# Fitting an antibody Fv to a lysine-rich dehydrogenase surface

One lysine stands out on this target: it projects from a helix and meets both chains of the starting antibody, amid other basic side chains. The target is a bacterial 3-hydroxyisobutyrate dehydrogenase-like NAD-binding domain-containing protein. All structures here are computed, and every binding change is a model's prediction rather than a measurement.

Target: MISCTFLGENIVHIGDNGAGQIAKTCNQVLVSQTIAAVGEALLLAKAAGVDPANVRKALLGGFAGSRILEIHGQRMLNHDFQPGFKTKLHHKDMRIAMQTAHELGLALPGAALATQYLNALMGTGQGELDSAAIVLTQERTSDVHLNK

Starting Fv: VH: EVKLHQSGAELVNPGASVKISCKAPGYPYSEFDIEWVKQRPGHGLEWIGEINVLFGITNYNEKFKDKATFTADTSSNTAYMQLSSLTSDDSAVYYCAKDDGEYWGQGTTVTVSS VL: DIELTQSPSSMYASLGERVTITCKASQDIKKDLNWFQQKPGKSPKTLIYHASTLKDGVPSRFSGSGSGQDYSLIISSLEFEDMGIYYCLQTFNFPWTFGGGTKLELK

The predicted pose of the binder on its target:
């Protein structure tokens, strides 16, 4: 698809099926980065001695609120990474996103960073966990843990 | 083990509609994709499309976009597929699948009377 | 659409034999290929995902290999319970597509 986007014949492959797959890819780009941002925000609260659960509740009422802060944020607080959406599936979707960006000459630095968190989970054998498990990589990096 | 439970067999008249359910385990408001697959003897297996149960994002195989409509109930982790304007070509076993086809439901047989 | 060509369409083998089933994709699918077994009147049972990863609970006599366009399912020592139809499925690009199936029967 992407390698042929500007070559006439392959423009035909961007029909409804192609557009649908791009839309899914865009969703996974947003969801992965939002999960990572939620993880960092909750860890910041924890490290500063503020209850992350209260911070999550306060933020849900404002412009920082999201379905991801609501659902995945709660999973992080509970340290409950039973899937949901498995890390290995999110990892596949981000591989596709990064390949698509490469072929288009499109810079996605935030997606690249989110992909590194997923790479770390895959490399440590945690692909069966919910993608909220991104916070586990962040916890290990600074030795700050939401469940302690 | 993940167990996907589908609704029971349907015998329906031509021109009618049918709605098939697929319930996944887990807490309410779980995020996951459900795939829908058609199987007929002599025609192999065909992917109808998918729905993300939490976000409601759908992708349809072009062949089925005017035949199938996906919905979901996020509180019960249940996906639905409605098949409309039924003909004998729609008589098949329909499966739901989860996690890129790693888990499959037991199947729902739809028979369209002639 | 990505075509999957599965070979053979049917075969006979004896207990204890090594069985190999192949699946060729019409383009590189980056190992996004699953293998599943289906017995008559039953739902599919996934054996292998991502070309070579064995699903939990599947006997270790099953294995998968391949990359690019060429993939194989191997049963190292055939058991009676392995009878059925085997399919490959690509999940690389929409629409998902299936191989034509390989019916495996015991001699």
């Amino acid at each position: 698809m992407i390698s042929c986007t500007f070559l006439g014949e392959n423009i035909v492959h961007i029909g409804d099926n192609g557009a649908g797959q791009i839309a899914k890819t865009c969703n996974q780009v947003l969801v992965s980065q939002t999960i990572a941002a939620v993880g960092e925000a909750l860890l910041l609260a924890k490290a500063a001695g503020v209850d992350p659960a209260n911070v999550r509740k306060a933020l849900l009422g404002g412009f920082a609120g999201s379905r991801i802060l609501e659902i995945h944020g709660q999973r992080m607080l509970n340290h409950d990474f039973q899937p949901g959406f498995k890390t290995k599936l999110h990892h596949k979707d981000m591989r596709i996103a990064m390949q698509t960006a490469h072929e288009l000459g499109l810079a996605l630095p935030g997606a690249a960073l989110a992909t590194q968190y997923l790479n770390a989970l895959m490399g440590t054998g945690q692909g069966e966990l919910d993608s909220a498990a991104i916070v586990l990589t962040q916890e290990r990096t600074s030795d700050v843990h939401l469940n302690k | 083990e993940v167990k996907l439970h589908q609704s029971g067999a349907e015998l329906v008249n031509p021109g009618a509609s049918v709605k098939i359910s697929c319930k996944a385990p887990g807490y309410p408001y779980s995020e996951f994709d459900i795939e829908w697959v058609k199987q007929r003897p002599g025609h192999g297996l065909e992917w109808i499309g998918e729905i993300n149960v939490l976000f409601g994002i759908t992708n349809y195989n072009e062949k089925f976009k005017d035949k199938a409509t996906f919905t979901a109930d996020t509180s019960s982790n249940t996906a639905y597929m409605q098949l409309s304007s039924l003909t004998s070509d729609d008589s098949a076993v329909y499966y739901c699948a989860k996690d890129d086809g790693e888990y499959w439901g037991q199947g729902t047989t739809v028979t369209v009377s002639s | 659409d990505i075509e999957l060509t599965q070979s053979p369409s049917s075969m006979y083998a004896s207990l204890g034999e090594r069985v190999t089933i192949t699946c060729k994709a019409s383009q590189d699918i980056k190992k996004d290929l699953n293998w599943f077994q289906q017995k008559p009147g039953k739902s599919p049972k996934t054996l292998i995902y991502h070309a070579s990863t064995l699903k939990d609970g599947v006997p270790s006599r099953f294995s998968g290999s391949g990359s690019g366009q060429d993939y194989s399912l191997i049963i190292s020592s055939l058991e009676f319970e392995d009878m059925g139809i085997y399919y490959c499925l690509q999940t690389f690009n929409f629409p998902w597509t299936f191989g034509g199936g390989t019916k495996l029967e015991l001699k």

Numbering runs sequentially along each chain, so that lysine is target Lys92. Binder residues are labelled heavy or light, and the baseline is the best design so far.

## 1. Light 92

If light phenylalanine 92 is swapped to leucine, predicted binding goes up. This CDR-L3 residue keeps its backbone hydrogen bond to target Gln21 and now also packs against target Ile96. The branched aliphatic side chain seems to fit that hydrophobic spot better than a flat ring. This mutant becomes the baseline.

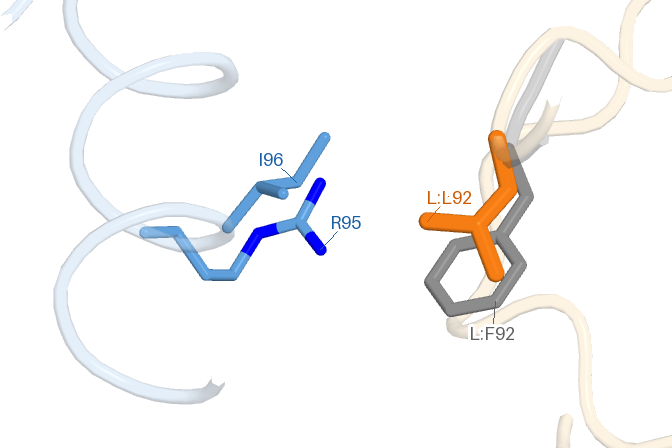
Light phenylalanine 92 to leucine near target Arg95 and Ile96, with the old side chain gray, the new one orange and target residues blue. Dashes in these pictures mark polar contacts in a single prediction; a bond that most other predictions lack is treated as absent in the text.

## 2. Heavy 27 and 54, light 32

Relative to the baseline, heavy tyrosine 27 to phenylalanine, heavy leucine 54 to valine and light aspartate 32 to lysine are predicted to bind far worse. No reliable pose emerges. In the baseline, heavy Tyr27 rests on target Arg75, heavy Leu54 on target Ile71, and light Asp32 forms a salt bridge with target Arg95. Charge reversal beside that arginine is the likeliest culprit, though it isn't isolated.

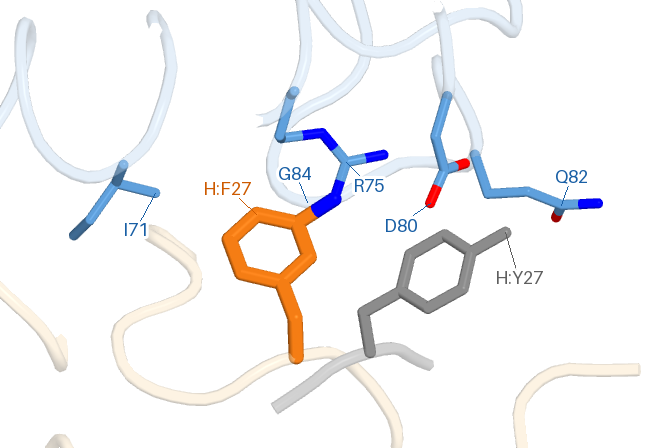
Heavy tyrosine 27 to phenylalanine, with target Ile71, Arg75, Asp80, Gln82 and Gly84.

## 3. Light 52

Light serine 52 to threonine leaves the Fv binding about as tightly in the model. Neither side chain makes steady contact from this CDR-L2 position, so the baseline stays.

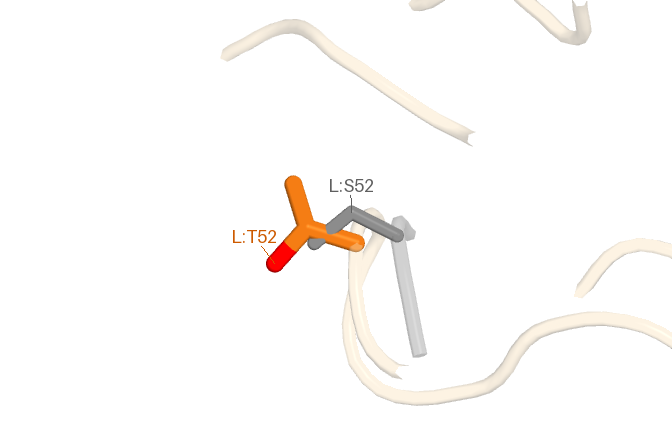
Light serine 52 to threonine, with no target residue close enough to draw.

## 4. Light 94

For light phenylalanine 94 to tyrosine, the computed verdict is neutral. The residue keeps its packing and backbone hydrogen bond with target Gln21 but stops packing on target Lys24, while heavy Tyr27 leaves target Arg75. The added hydroxyl finds no partner, and the swap is dropped.

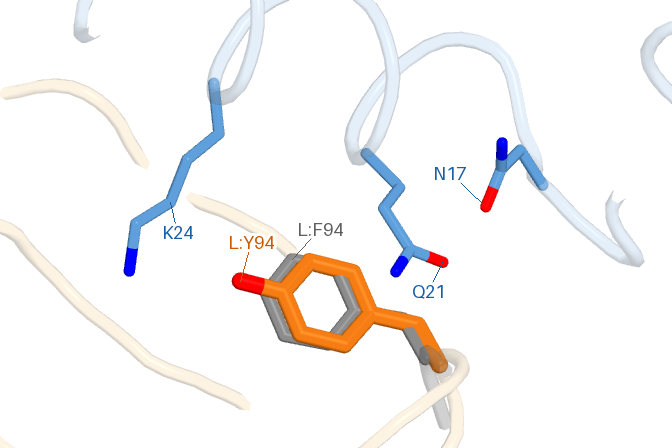
Light phenylalanine 94 to tyrosine, with target Asn17, Gln21 and Lys24.

## 5. Heavy 29, light 30

Once heavy tyrosine 29 to glutamine and light lysine 30 to glutamine are made, the predicted interaction is strengthened. Light Lys30 only grazes target Arg95 and Gln99, whereas glutamine hydrogen-bonds to both and removes a positive charge near the arginine. Heavy Gln29 trades packing on target Ile71 for a glancing contact. The light swap looks the more useful, but they arrive together, and both enter the baseline.

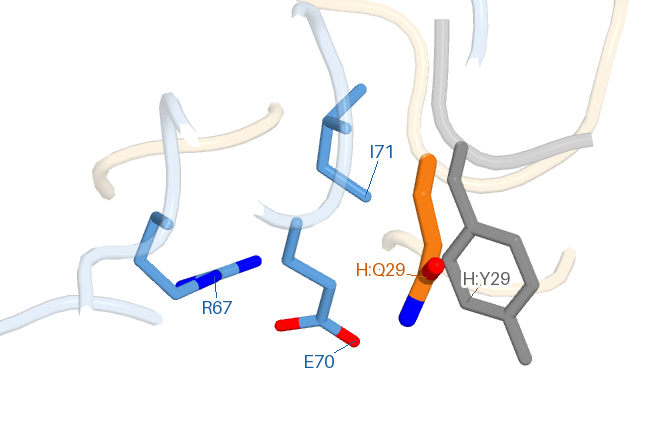
Heavy tyrosine 29 to glutamine, with target Arg67, Glu70 and Ile71.

## 6. Heavy 27, 100 and 103

If heavy tyrosine 27 goes to lysine, aspartate 100 to phenylalanine and tyrosine 103 to methionine, predicted binding drops. Heavy Lys27 replaces hydrogen bonds to target Asp80 and Gln82 with a salt bridge to the aspartate. In CDR-H3, heavy Phe100 packs on target Leu89 and Lys92 but loses the salt bridge to that lysine, and heavy Met103 loses the hydrogen bond to target Lys86. Those polar losses plausibly outweigh the gain, and nothing is kept.

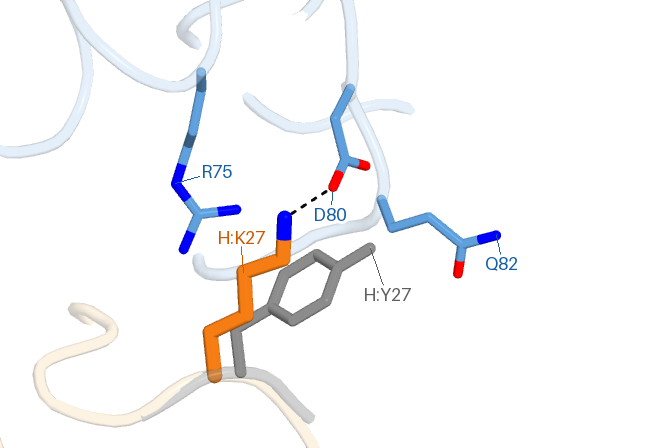
Heavy tyrosine 27 to lysine, with target Arg75, Asp80 and Gln82.

## 7. Heavy 99 and 100

Against the baseline, heavy aspartate 99 to tryptophan with aspartate 100 to tryptophan is expected to bind far worse. The model cannot place this mutant with confidence. The aspartates pair with target Lys86 and Lys92 respectively, and both lie against target Leu89. Bulky neutral rings remove that charge complementarity and may crowd the site too.

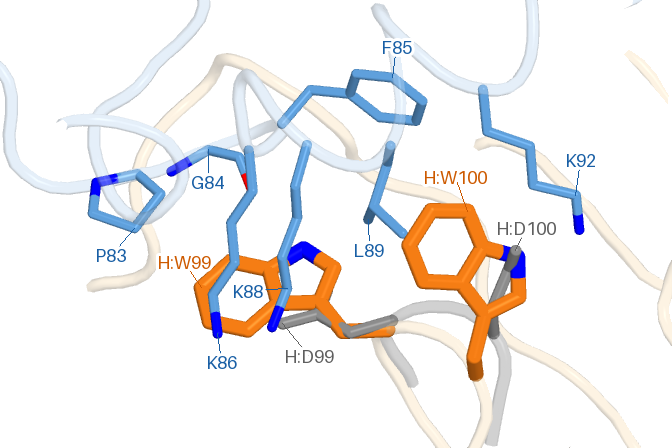
Heavy aspartates 99 and 100 to tryptophan, laid onto the earlier pose, with target Pro83 through Lys86, Lys88, Leu89 and Lys92.

## 8. Heavy 30, light 95

Heavy serine 30 to threonine plus light proline 95 to methionine leaves predicted binding about where it is. Heavy Thr30 exchanges a hydrogen bond to target Arg75 for packing on target Gly84, and light Met95 leaves target Asn17 to brush target Gln21. CDR-L3 loses its backbone hydrogen bonds to that glutamine, while heavy Glu31 gains a hydrogen bond to target His72. The changes apparently cancel, and the baseline stands.

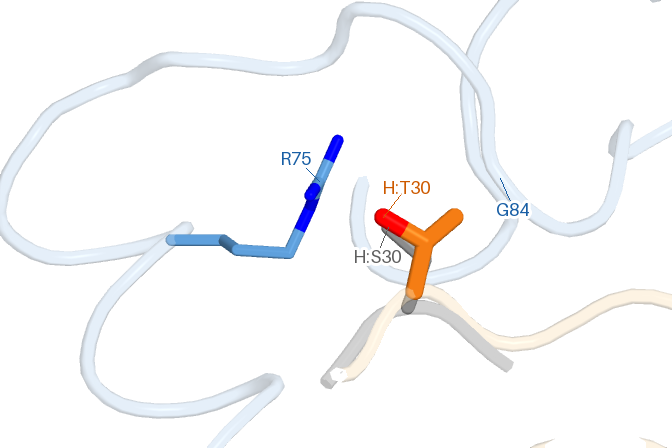
Heavy serine 30 to threonine, with target Arg75 and Gly84.

## 9. Heavy 56

The swap is heavy glycine 56 to phenylalanine, and the prediction is neutral. Even a large ring finds no steady partner from this CDR-H2 position, so it isn't retained.

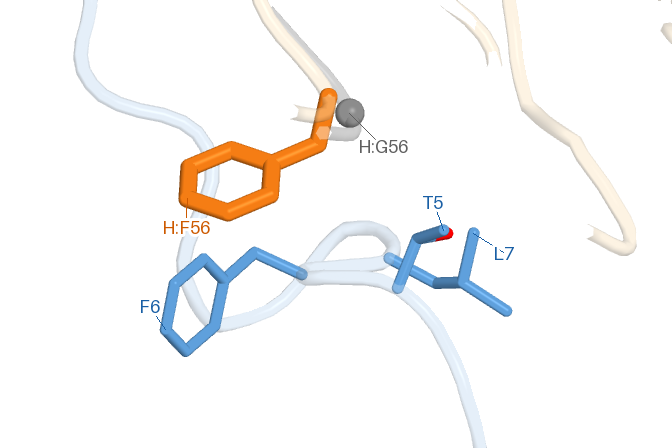
Heavy glycine 56 to phenylalanine, with target Thr5, Phe6 and Leu7.

## 10. Light 49, 92 and 94

With light tyrosine 49 to serine, leucine 92 to alanine and phenylalanine 94 to leucine in place, the modelled interaction is undermined. Light Ser49 no longer reaches target Lys88, and light Ala92 only skims target Ile96. Light Leu94 still packs on target Gln21 but gives up target Asn17 and Lys24. Each side chain shrinks, so lost packing is a reasonable explanation. The baseline is unchanged.

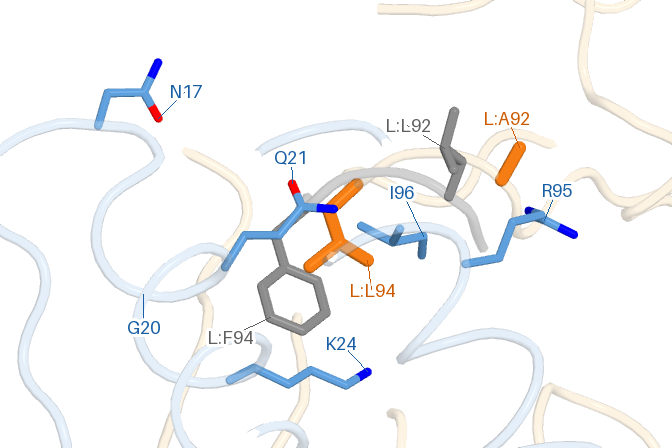
Light phenylalanine 94 to leucine and leucine 92 to alanine, with target Asn17, Gly20, Gln21, Lys24, Arg95 and Ile96.

## 11. Heavy 56

If heavy glycine 56 goes to serine, predicted binding stays flat. Serine brushes target Phe6 and Gly8, and neighboring heavy Ile57 and Thr58 pick up contacts with target Leu7 and Phe6. These seem to add little, and glycine stays.

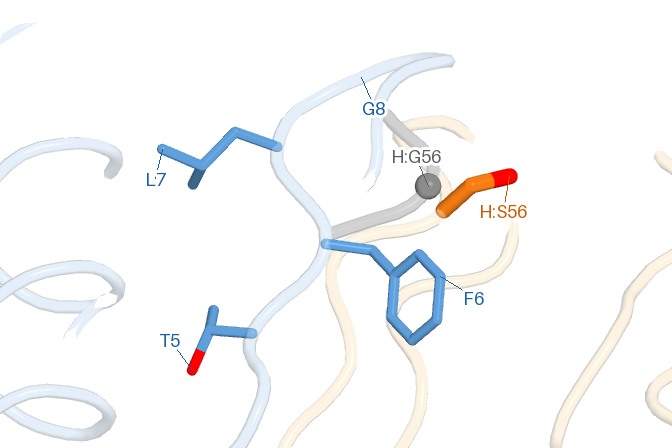
Heavy glycine 56 to serine, with target Thr5 through Gly8.

## 12. Heavy 31 and 59, light 49

Compared with the baseline, heavy glutamate 31 to aspartate, heavy asparagine 59 to lysine and light tyrosine 49 to phenylalanine are computed to bind far worse. No trustworthy pose remains. The original residues contact target Phe85, Gly20 and Lys88, respectively. A long cation against target Gly20, near target Lys24, could be disruptive, but the blame can't be assigned.

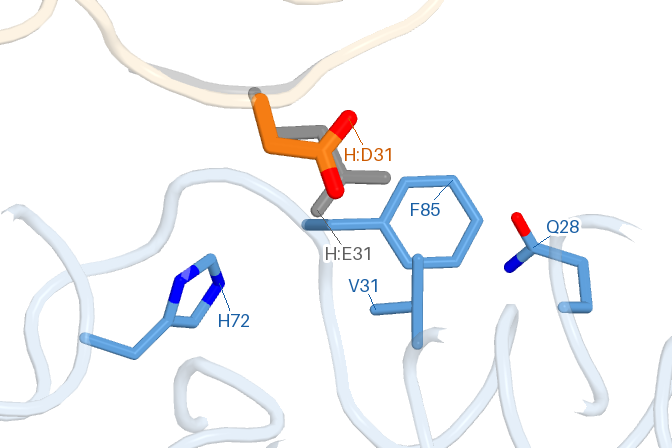
Heavy glutamate 31 to aspartate, laid onto the earlier pose, with target Gln28, Val31, His72 and Phe85.

## 13. Heavy 29, 31 and 101

Heavy glutamine 29 to tyrosine, glutamate 31 to proline and glycine 101 to alanine leave the Fv binding more tightly in the model. Heavy Pro31 packs on target Gly84, replacing glutamate's packing and backbone hydrogen bond with target Phe85. Heavy Tyr27 shifts from target Asp80 onto target Arg75, Pro83 and Gly84. The restored heavy Tyr29 makes only faint contact, and heavy Ala101 no steady one. Proline and alanine may stiffen their loops, though no swap earns individual credit. All three join the baseline.

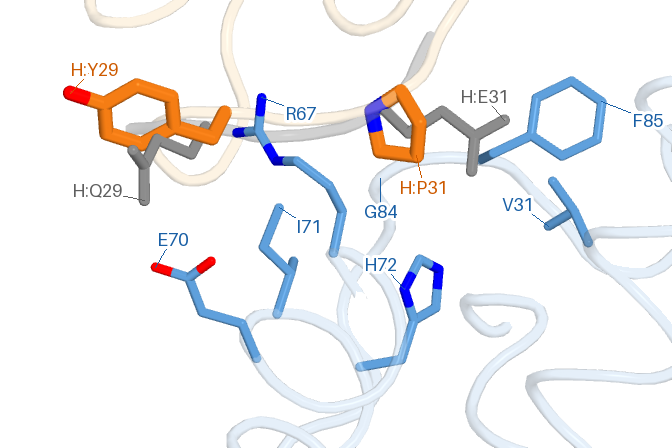
Heavy glutamate 31 to proline and glutamine 29 to tyrosine, with target Val31, Arg67, Glu70, Ile71, His72, Gly84 and Phe85.

## 14. Heavy 33, light 49

For heavy aspartate 33 to asparagine with light tyrosine 49 to phenylalanine, the modelled verdict is neutral. Heavy Asn33 loses the salt bridge to target Lys24, and light Phe49 keeps its packing on target Lys88 without the hydrogen bond. A new salt bridge from heavy Glu102 to target Lys86 may compensate. The result suggests light Phe49 alone doesn't explain mutant 12. Neither swap is kept.

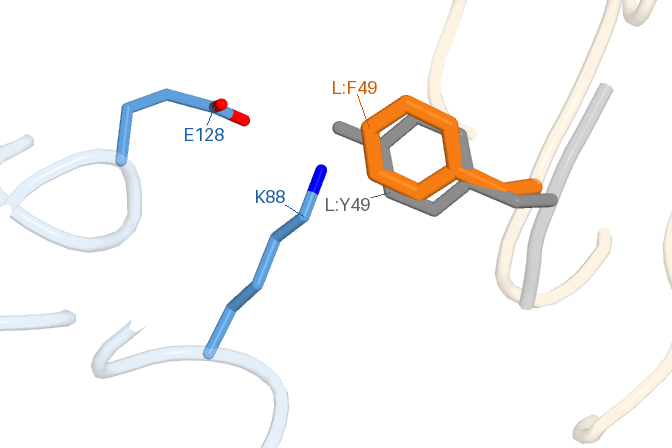
Light tyrosine 49 to phenylalanine, with target Lys88 and Glu128.

## 15. Light 30, 92 and 95

Once light glutamine 30 goes to tyrosine, leucine 92 to phenylalanine and proline 95 to threonine, the predicted interaction weakens. Light Tyr30 packs on target Gln99 but loses the hydrogen bonds to it and target Arg95. Light Phe92 only grazes target Ile96, consistent with mutant 1, and light Thr95 moves from target Asn17 to Gln21. The baseline holds.

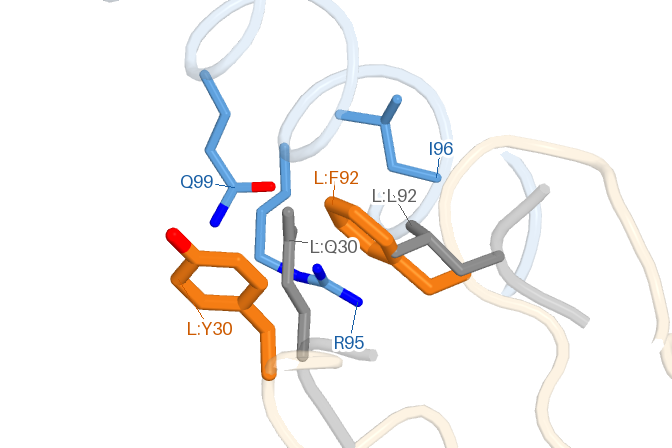
Light leucine 92 to phenylalanine and glutamine 30 to tyrosine, with target Arg95, Ile96 and Gln99.

## 16. Heavy 55 and 99, light 91

If heavy phenylalanine 55 to isoleucine, heavy aspartate 99 to asparagine and light threonine 91 to tryptophan are applied, predicted binding falls sharply. Heavy Ile55 leaves target Val31 for Asn27, heavy Asn99 loses the salt bridge to target Lys86, and light Trp91 packs on target Lys92 without threonine's hydrogen bonds. Any of these losses could contribute, and none of the swaps is kept.

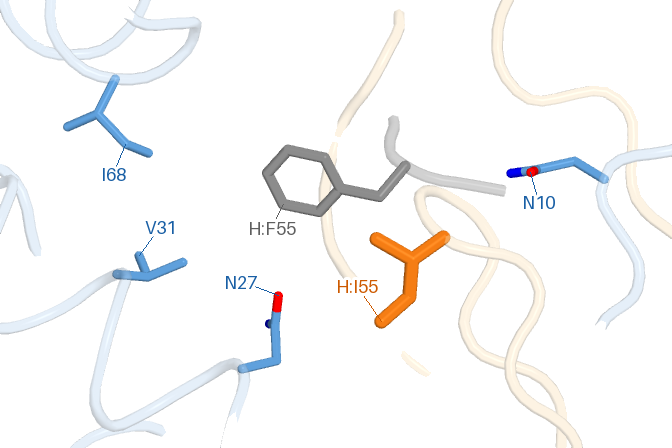
Heavy phenylalanine 55 to isoleucine, with target Asn10, Asn27, Val31 and Ile68.

## 17. Light 52

Relative to this baseline, light serine 52 to threonine is expected to bind about the same. As in mutant 3, neither residue engages the target steadily, and serine stays.

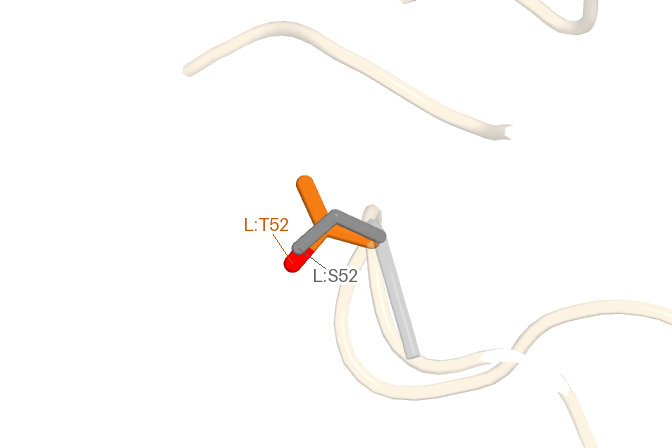
Light serine 52 to threonine, with no target residue within drawing range.

## What the target wants

The best design is mutant 13, predicted to bind far better than the start, with a confidently modelled interface. Its net changes are heavy Pro31 and Ala101 and light Gln30 and Leu92.

Final Fv: VH: EVKLHQSGAELVNPGASVKISCKAPGYPYSPFDIEWVKQRPGHGLEWIGEINVLFGITNYNEKFKDKATFTADTSSNTAYMQLSSLTSDDSAVYYCAKDDAEYWGQGTTVTVSS VL: DIELTQSPSSMYASLGERVTITCKASQDIQKDLNWFQQKPGKSPKTLIYHASTLKDGVPSRFSGSGSGQDYSLIISSLEFEDMGIYYCLQTLNFPWTFGGGTKLELK

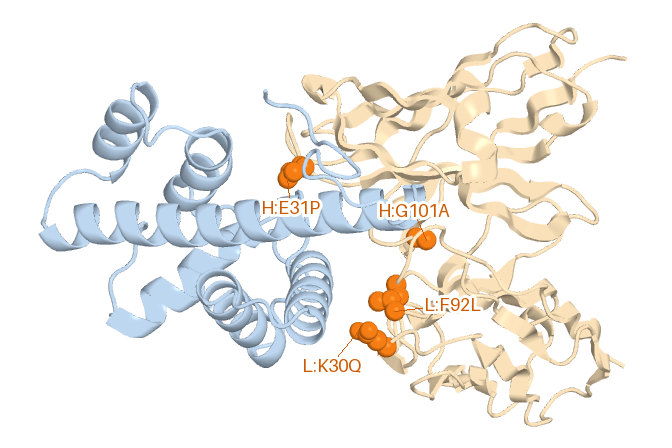
The final complex, with the target pale blue, the binder pale orange and side chains that differ from the start as orange spheres.

The predictions favor acids facing the basic patch: heavy Asp99 at target Lys86, heavy Asp100 at target Lys92 and light Asp32 at target Arg95. Small or neutral polar partners complete it, with light Thr91 at target Lys92 and light Gln30 at target Arg95 and Gln99. Heavy Asp33 and Glu50 pair with target Lys24, though the aspartate appears replaceable.

Around those charges, the model favors fitted packing: light Leu92 on target Ile96, aromatics at light 49 and 94, heavy Phe55 on target Val31, and heavy Tyr27 and Pro31 against the loop at target Gly84. Light 52 and heavy 56 offer little with the swaps tried.

The predictions argue against removing the CDR-H3 aspartates, adding lysines near the target's positive charges, and shrinking several light-chain contacts at once. Those warnings come from combined swaps, so the preference for leucine over phenylalanine at light 92 remains the only gain traced to one residue.